The target was a bacterial sugar-phosphate isomerase of the RpiB/LacA/LacB family. Its binding site spanned a β-strand, a neighbouring helix and the surrounding loops, and the binder was an antibody Fv.

Target sequence: MIIAIGNDHHGFEQKRIIKEQLQLPHYTIEWLDAGSFSTERVDYPSYGIAVARALCKGQAQYGILLCGTGVGMAIVTNRFKGIYAALAWNEELAQKSKEDDNANILVIPSDYVTNEQVVSMITAWLSAPFKGGRYQDRITMIDKLGGAE

Starting design: VH: EVQLQESGPSLVKPSQTLSLTCSVTGDSITNNAWSWIRKFPGNKLEYMGYITYRGKTTYHPSLKSRISITRDTSKNQHYLQLSSVTTEDTATYYCANFFGTYWGEGTLVTVSA VL: DIVLTQSPATLSVTPGDSVSLSCRASQSVDFELHWYQQKSHESPRLLIKYTSFLESGIPSRFSGSGSGTDFTLSINSVETEDFGMYFCQQSYEFPFTFGGGTKLEIK

Predicted structure:
Amino acid sequence: MIIAIGNDHHGFEQKRIIKEQLQLPHYTIEWLDAGSFSTERVDYPSYGIAVARALCKGQAQYGILLCGTGVGMAIVTNRFKGIYAALAWNEELAQKSKEDDNANILVIPSDYVTNEQVVSMITAWLSAPFKGGRYQDRITMIDKLGGAE
Amino acid sequence: EVQLQESGPSLVKPSQTLSLTCSVTGDSITNNAWSWIRKFPGNKLEYMGYITYRGKTTYHPSLKSRISITRDTSKNQHYLQLSSVTTEDTATYYCANFFGTYWGEGTLVTVSA
Amino acid sequence: DIVLTQSPATLSVTPGDSVSLSCRASQSVDFELHWYQQKSHESPRLLIKYTSFLESGIPSRFSGSGSGTDFTLSINSVETEDFGMYFCQQSYEFPFTFGGGTKLEIK
């Protein structure tokens, strides 16, 4: 599975931890790393754009974004058609975002999530199945909104 | 910190295969996708293609019959092969990561009889 | 393939001048237009991504604007280190393509 990953300076160290420690049974993880690549202060939107576009173009199946609160990353990525970015700050929210909403991007608020939590959150999210059925019907309603502008 | 370095022959005869190596230090090639770009005389740049960690490749359509990009994760290297070269393949060849953040120093390859 | 046309081909300026470099696409690339600098005997250096976002470590005198088919790189108060080649590149559609370049040179 190919995962696009991006961060601002707040998420730099947690990205390193994720790439070193994340392992999923029965999957080999491939990374498409958009940066940033240092702790130097950066503007987060370009990293969110890179990850969202990678998913839109089929270059990656899932995305991970890390920044301070995560709110801006969620805002920027959810502007892209076919992106369902979920801001999650614990394992249960990460799991439910996949089960209920078919989240294909997990946004991690690095200032509010410990280094110990981050791998378990991603594992729960990626291991969780989408429920489908009536949950897919709601996603379909969301998908129709882009034509209203 | 991440560094890319191209290596290979600087002179190749027409009809032969051009073979280049990109060596990556400071990061594992499993942590990104990697590209080959070339710059012709006269400053024209061409994006040749890229390879993912698992070896999935995407090639420029005009090169598809002649190009091969491969990798060796144990050596932390990826490779370019371009077959049936002509003098029009004379260029400086660069390796880079997919997003263009890191570039190698480039290597000039001259195709001449 | 999406063709990117850069103008002017050469721009001669004095340090301290402000300049604008143009990149025009043969079809819309949305905002997926990037700018690179290449000095003599160096590899390309990413300056600006997605039209207007400065890459880490790039001076604030560089800025980018545009959308769709028409894009501009601006340098406010050119410094001697800025002379060299400038290329635009699109990532909207594969194959990714580059413009022909603008040479920024000292007057």

At the start, VH lay along the target strand carrying E30, L32 and D33, while VL covered the helix carrying I49, A50, R53 and K57. Binder residues are labelled VH or VL and numbered sequentially along each chain, not by an antibody scheme. Every structure and binding outcome described here was predicted by computation, and none was measured.

## Mutant 1: VH F98A / VL D30I

With VH F98A / VL D30I, predicted binding was far weaker than for the starting design. VH F98 had rested against target L32 and Q59, and VL D30 had formed a salt bridge with target R53. The mutant could not be placed reliably, so the lost ring, the lost charge or both may have been responsible.

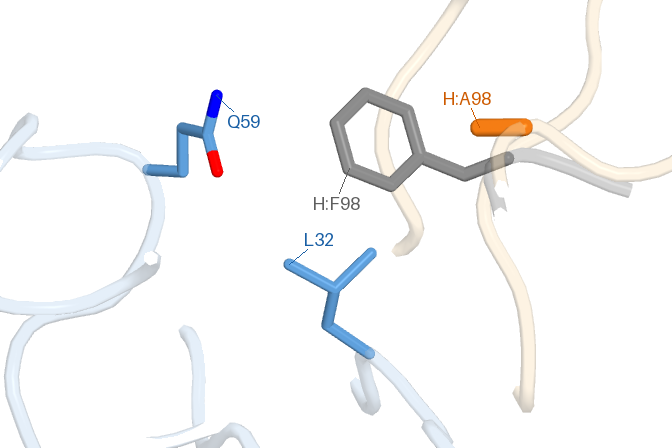
VH F98A overlaid on the earlier pose near target L32 and Q59, with the old side chain gray, the new one orange and target residues blue. These views use one predicted model apiece and draw its polar contacts as dashes; the text goes by what most predictions agree on, which may be fewer bonds.

## Mutant 2: VH N31H / VL F94L

Predicted affinity increased with VH N31H / VL F94L, which became the best design so far. The histidine kept the asparagine's contact with target K19 and added a hydrogen bond to it through its own backbone. Nearby, VH A33 gained a backbone-to-backbone hydrogen bond with target W31, and VH Y53 reached target T28. Neither residue at VL 94 made steady contact. Closer seating along the strand may explain the gain, though neither edit was tested alone.

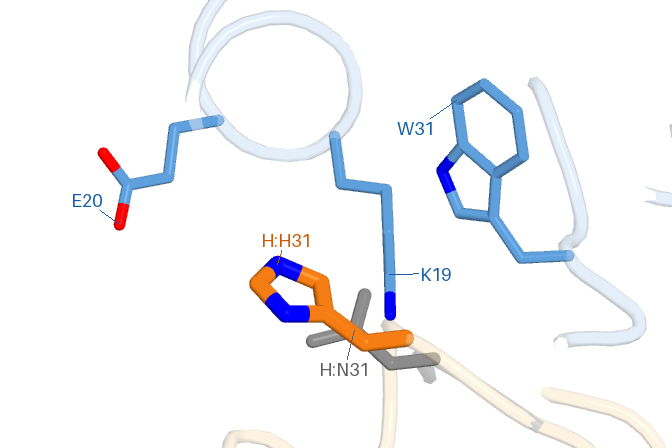
VH N31H with target K19, E20 and W31.

## Mutant 3: VH R54Y / VL F96Y

Computed binding went up with VH R54Y / VL F96Y, and both edits were carried forward. Tyrosine at VH 54 did what arginine had done, lying against target T28 and E30 and bonding to E30 through its backbone. VL F96 had only grazed target Q59, whereas tyrosine formed a hydrogen bond with it. A hydroxyl suits a glutamine amide, making this a plausible source of the gain.

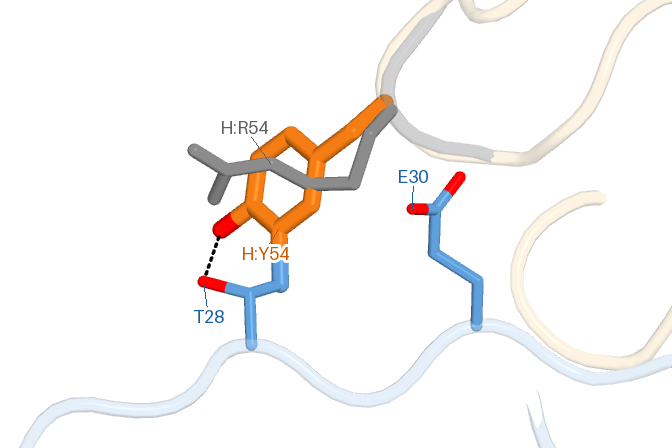
VH R54Y beside target T28 and E30.

## Mutant 4: VH Y102R / VL F31Y / VL F53A

VH Y102R / VL F31Y / VL F53A was expected to be a much weaker binder than the best design so far. VH Y102 had contacted target F37, VL F31 had met target I49, R53 and F80, and VL F53 had covered target P45, S46 and I49. No dependable pose emerged. Disrupted aromatic packing was a likely cause, but the edits could not be separated.

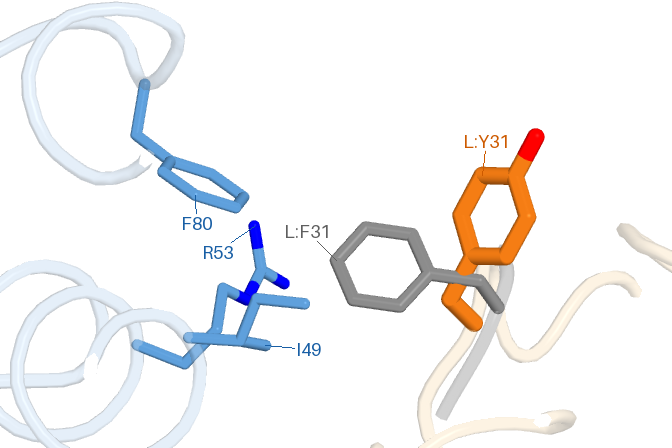
VL F31Y overlaid on the earlier pose, with target I49, R53 and F80.

## Mutant 5: VH F98V / VL Y50F

Predicted affinity decreased sharply with VH F98V / VL Y50F. Previously, VH F98 had leaned on target L32, and VL Y50 on target I49 and A50. The new arrangement was uncertain. Valine may have been too short to replace the ring, and the missing tyrosine hydroxyl may also have mattered.

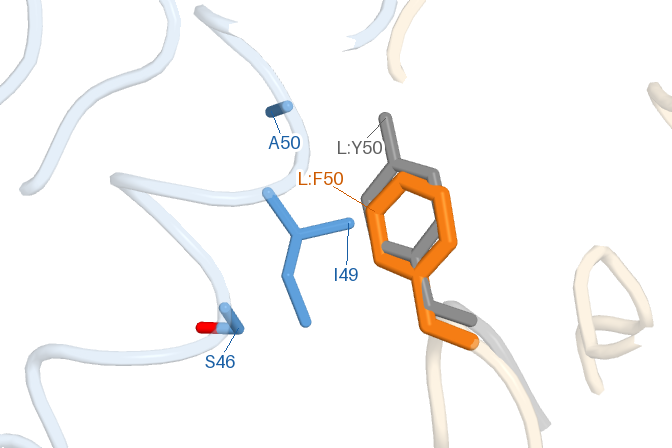
VL Y50F with target S46, I49 and A50.

## Mutant 6: VH N32D/Y54R/K56R

Predicted binding was stronger with VH N32D/Y54R/K56R, which became the best design so far. Aspartate at VH 32 preserved the hydrogen bond to the backbone of target D33, and the restored arginine at VH 54 kept the tyrosine's contacts. VH K56 had only brushed target I2, but arginine settled against it and formed a salt bridge with target E30. Its longer reach and broad charged group probably helped, although no mutant isolated this edit.

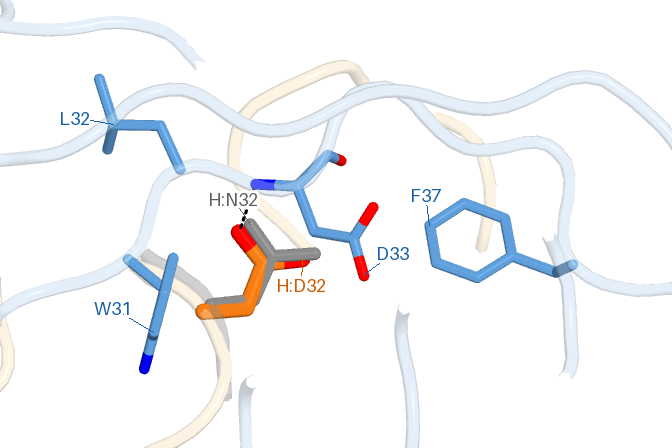
VH N32D with target W31, L32, D33 and F37.

## Mutant 7: VH A33R / VL F31P

Computed binding went down steeply with VH A33R / VL F31P. VH A33 had paired its backbone with that of target W31, and VL F31 had sat against target I49, R53 and F80. Without a trustworthy pose, the explanation remained tentative: arginine may have crowded the strand, while proline removed a ring and may have distorted its loop.

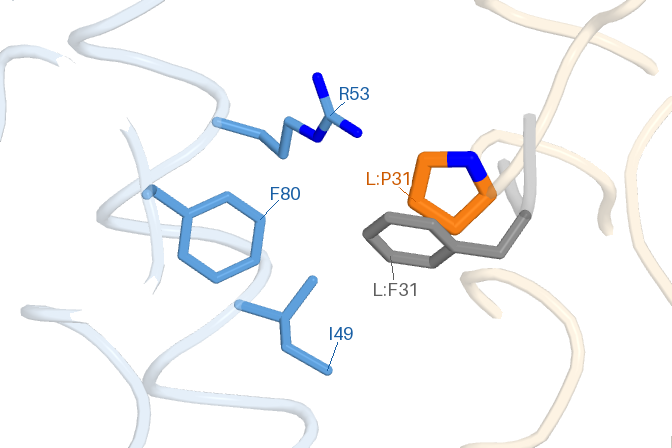
VL F31P overlaid on the earlier pose, with target I49, R53 and F80.

## Mutant 8: VH D32V / VL Y50F

VH D32V / VL Y50F gave far weaker predicted binding. Valine still touched target D33 but lost the hydrogen bond to its backbone. The bond between VH A33 and target W31 also disappeared, as did the contacts of VH Y53 with target T28 and E30, while VH S28 picked up target F12 and F37. VL F50 retained target I49 and A50 and added S46. This suggested that VH had shifted on the strand without its polar anchor, though VL Y50F, shared with mutant 5, could not be cleared.

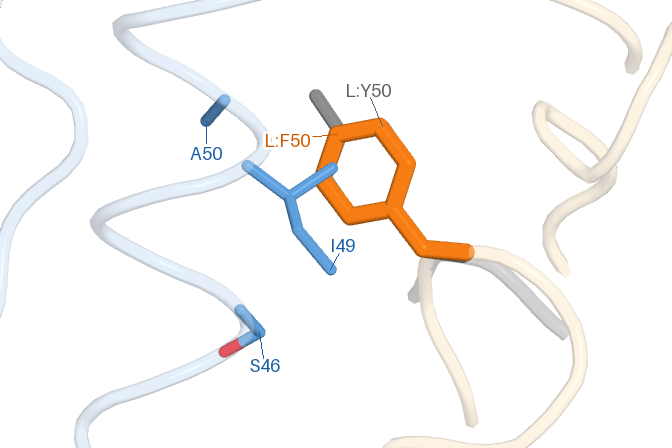
VL Y50F beside target S46, I49 and A50.

## Mutant 9: VL L33V/S52P

Predicted affinity was essentially unchanged by VL L33V/S52P, and the edits were not kept. Neither position touched the target consistently, before or after. VL K49 lost its packing against target S46, apparently at little cost.

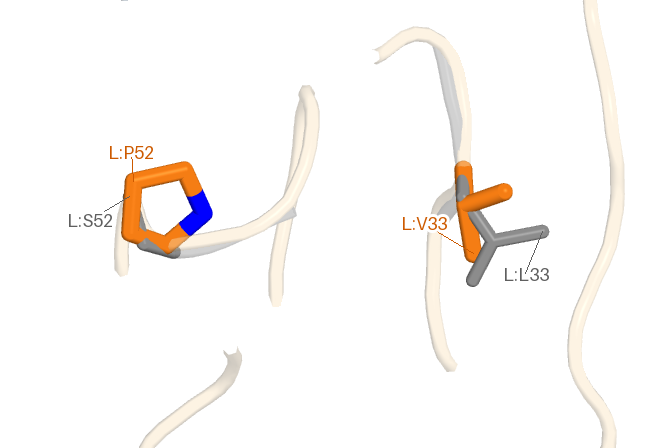
VL L33V/S52P, with no target residue close enough to draw.

## Mutant 10: VH A33V/Y102D

VH A33V/Y102D was expected to be a weaker binder. Valine touched target L32, but the backbone hydrogen bond that alanine had made with target W31 was gone. Aspartate at VH 102 scarcely reached target F37, where tyrosine had packed. A branched residue may have hindered backbone pairing, and a short acid is a poor partner for a phenyl ring, so either edit could have contributed.

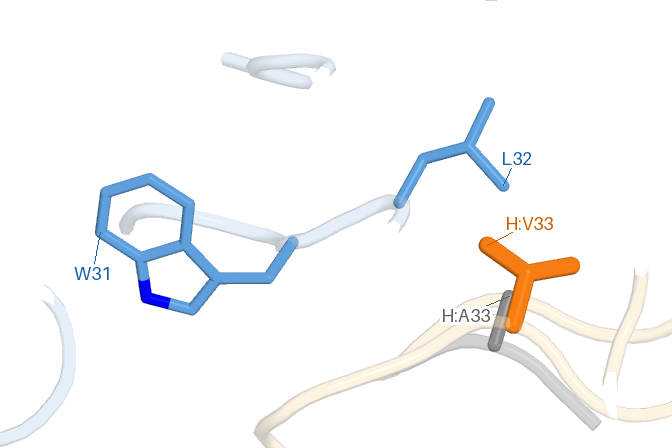
VH A33V with target W31 and L32.

## Mutant 11: VH T30N/R54L

Computed binding stayed about level with VH T30N/R54L, leaving mutant 6 as the best design so far. Both residues at VH 30 merely skimmed target W31. Leucine at VH 54 kept the packing against target T28 and E30 and the bond from its own backbone to E30, although VH R56 lost contact with target I2. A positive charge at VH 54 therefore seemed dispensable.

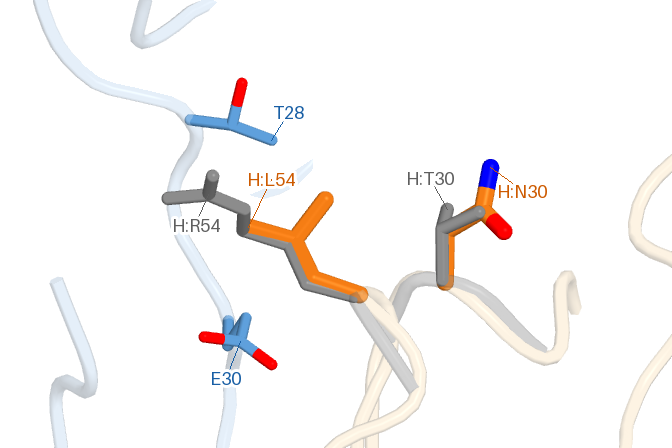
VH T30N/R54L with target T28 and E30.

## Mutant 12: VH T58Y / VL L33V / VL S52P

VH T58Y / VL L33V / VL S52P made little difference to predicted binding and was not carried forward. None of these positions had a lasting target contact with either side chain, and VL K49 again let go of target S46. Comparison with mutant 9 suggested that the added tyrosine was neutral.

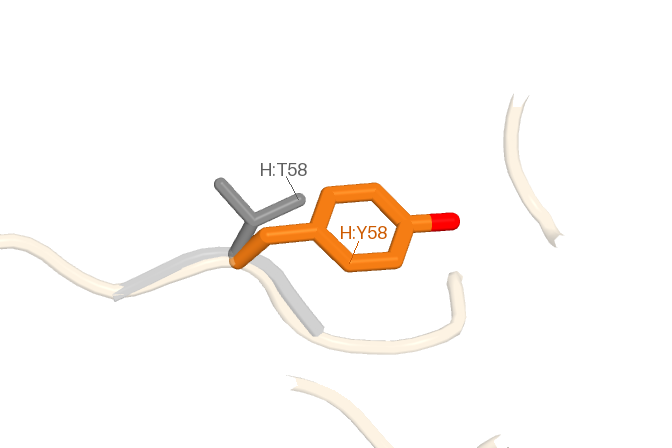
VH T58Y, with no target residue near enough to show.

## Mutant 13: VH R56Y / VL Y50L

Predicted affinity decreased with VH R56Y / VL Y50L. Tyrosine at VH 56 lost both the packing against target I2 and the salt bridge with target E30. Leucine at VL 50 kept target I49 but exchanged A50 for S46. The result fitted a useful role for the salt bridge, though poorer coverage of the helix could also have contributed.

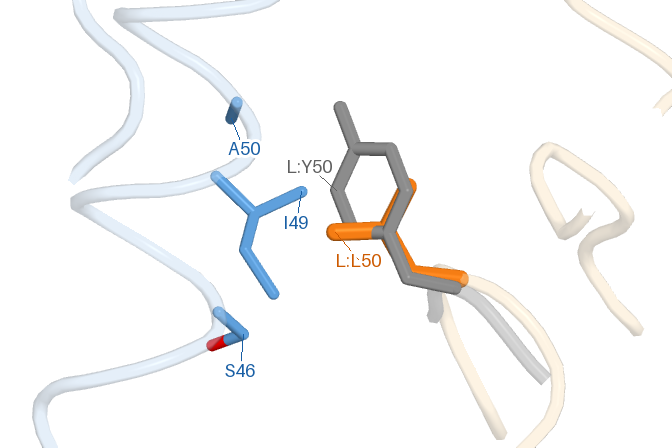
VL Y50L with target S46, I49 and A50.

## Mutant 14: VH H31R/F99D

For VH H31R/F99D, predicted binding was much weaker. VH H31 had engaged target K19, and VH F99 had nestled between strand and helix against target L32, D33, A34 and A50. No reliable pose was found. Placing an acid in this largely nonpolar patch, beside another aspartate, was probably costly, but the arginine's share was unknown.

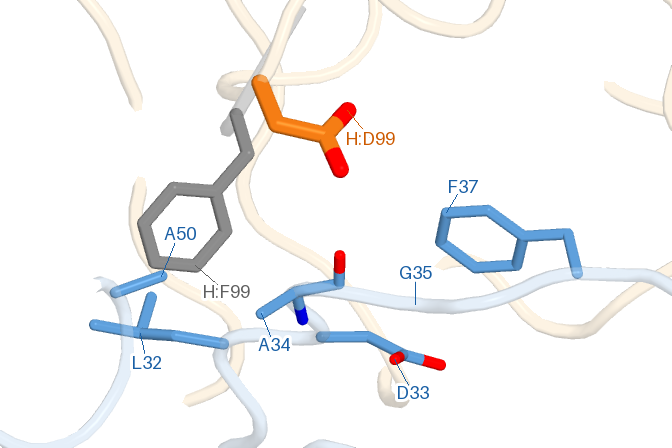
VH F99D overlaid on the earlier pose, with target L32, D33, A34, G35, F37 and A50.

## Mutant 15: VH F98M / VL Y50D

VH F98M / VL Y50D was expected to be a far weaker binder. The original rings had covered target L32 and Q59 from VH, and target I49 and A50 from VL. The mutant's placement was too uncertain to interpret. Flexible methionine may have replaced a flat ring poorly, and aspartate was unlikely to suit the hydrophobic helix face.

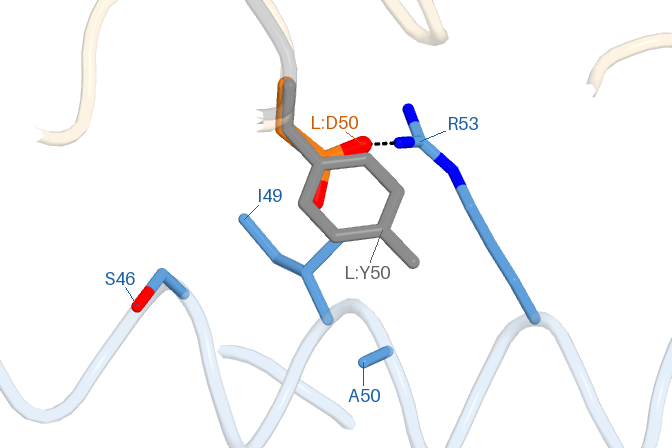
VL Y50D with target S46, I49, A50 and R53.

## Mutant 16: VH N97R / VL S91T

Computed binding went down greatly with VH N97R / VL S91T. VH N97 had lightly touched target D33 and F37, while arginine grazed only F37. Threonine at VL 91 retained serine's main-chain hydrogen bond to target K57. These small contact changes did not explain so large a loss.

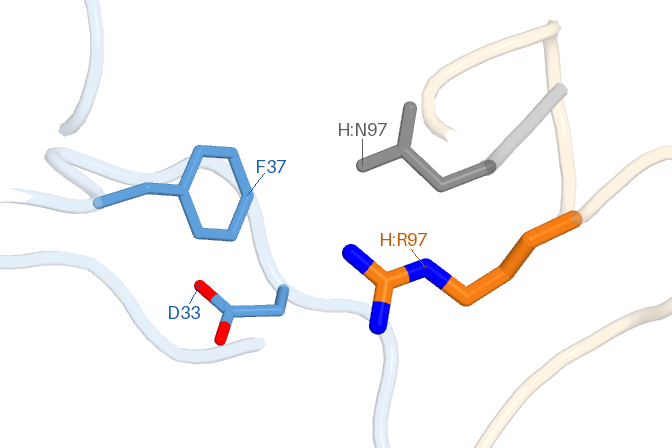
VH N97R with target D33 and F37.

## Mutant 17: VL S56T/Y92W

With VL S56T/Y92W, predicted affinity remained about the same, and neither edit was adopted. VL S56 had glancing contacts with target S38, E40 and V42, whereas threonine rested against E40. At VL 92, tyrosine had brushed target K57, and tryptophan brushed both R53 and K57. Extra bulk at these margins seemed to add little.

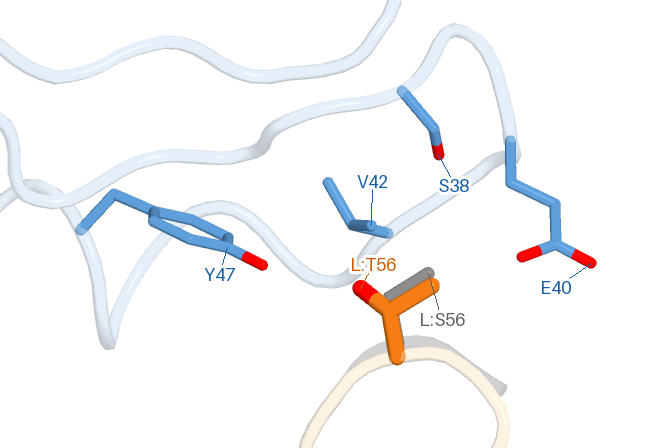
VL S56T with target S38, E40, V42 and Y47.

## The final design and what the target favored

Mutant 6 was the best design overall, with far stronger predicted binding than the start. It carried VH N31H/N32D/K56R and VL F94L/F96Y, with VH 54 back at its original arginine.

Final design: VH: EVQLQESGPSLVKPSQTLSLTCSVTGDSITHDAWSWIRKFPGNKLEYMGYITYRGRTTYHPSLKSRISITRDTSKNQHYLQLSSVTTEDTATYYCANFFGTYWGEGTLVTVSA VL: DIVLTQSPATLSVTPGDSVSLSCRASQSVDFELHWYQQKSHESPRLLIKYTSFLESGIPSRFSGSGSGTDFTLSINSVETEDFGMYFCQQSYELPYTFGGGTKLEIK

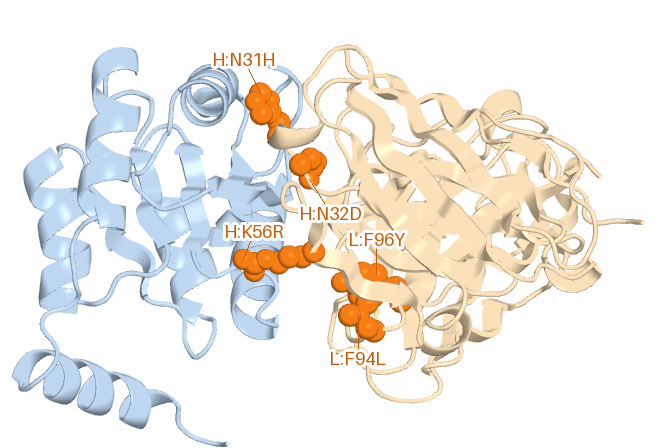
The final complex, with the target pale blue, the binder pale orange and side chains that differ from the start as orange spheres.

Along the target strand, the predictions favored close polar contacts: a small residue at VH 33 for backbone pairing with target W31, aspartate or asparagine at VH 32 for the backbone of target D33, and arginine at VH 56 for target E30. Histidine at VH 31, facing target K19, and tyrosine at VL 96, facing target Q59, also accompanied predicted gains.

On the nonpolar patches, they favored aromatic rings: VH F98 and F99 around target L32, VH Y102 on target F37, and VL F31, Y50 and F53 around target I49. The acidic VL D30 and E32 complemented the basic patch of target R53 and K57, although VL E32 was never varied.

Because edits came in groups, these preferences remained inferences. VH 54 and the peripheral VH 30, VH 58, VL 56 and VL 92 tolerated change, but sparse contact did not guarantee tolerance, as VH N97R / VL S91T showed. Above all, the predictions argued against shrinking the central rings, replacing them with charges or disturbing the hydrogen bonds to the strand's backbone.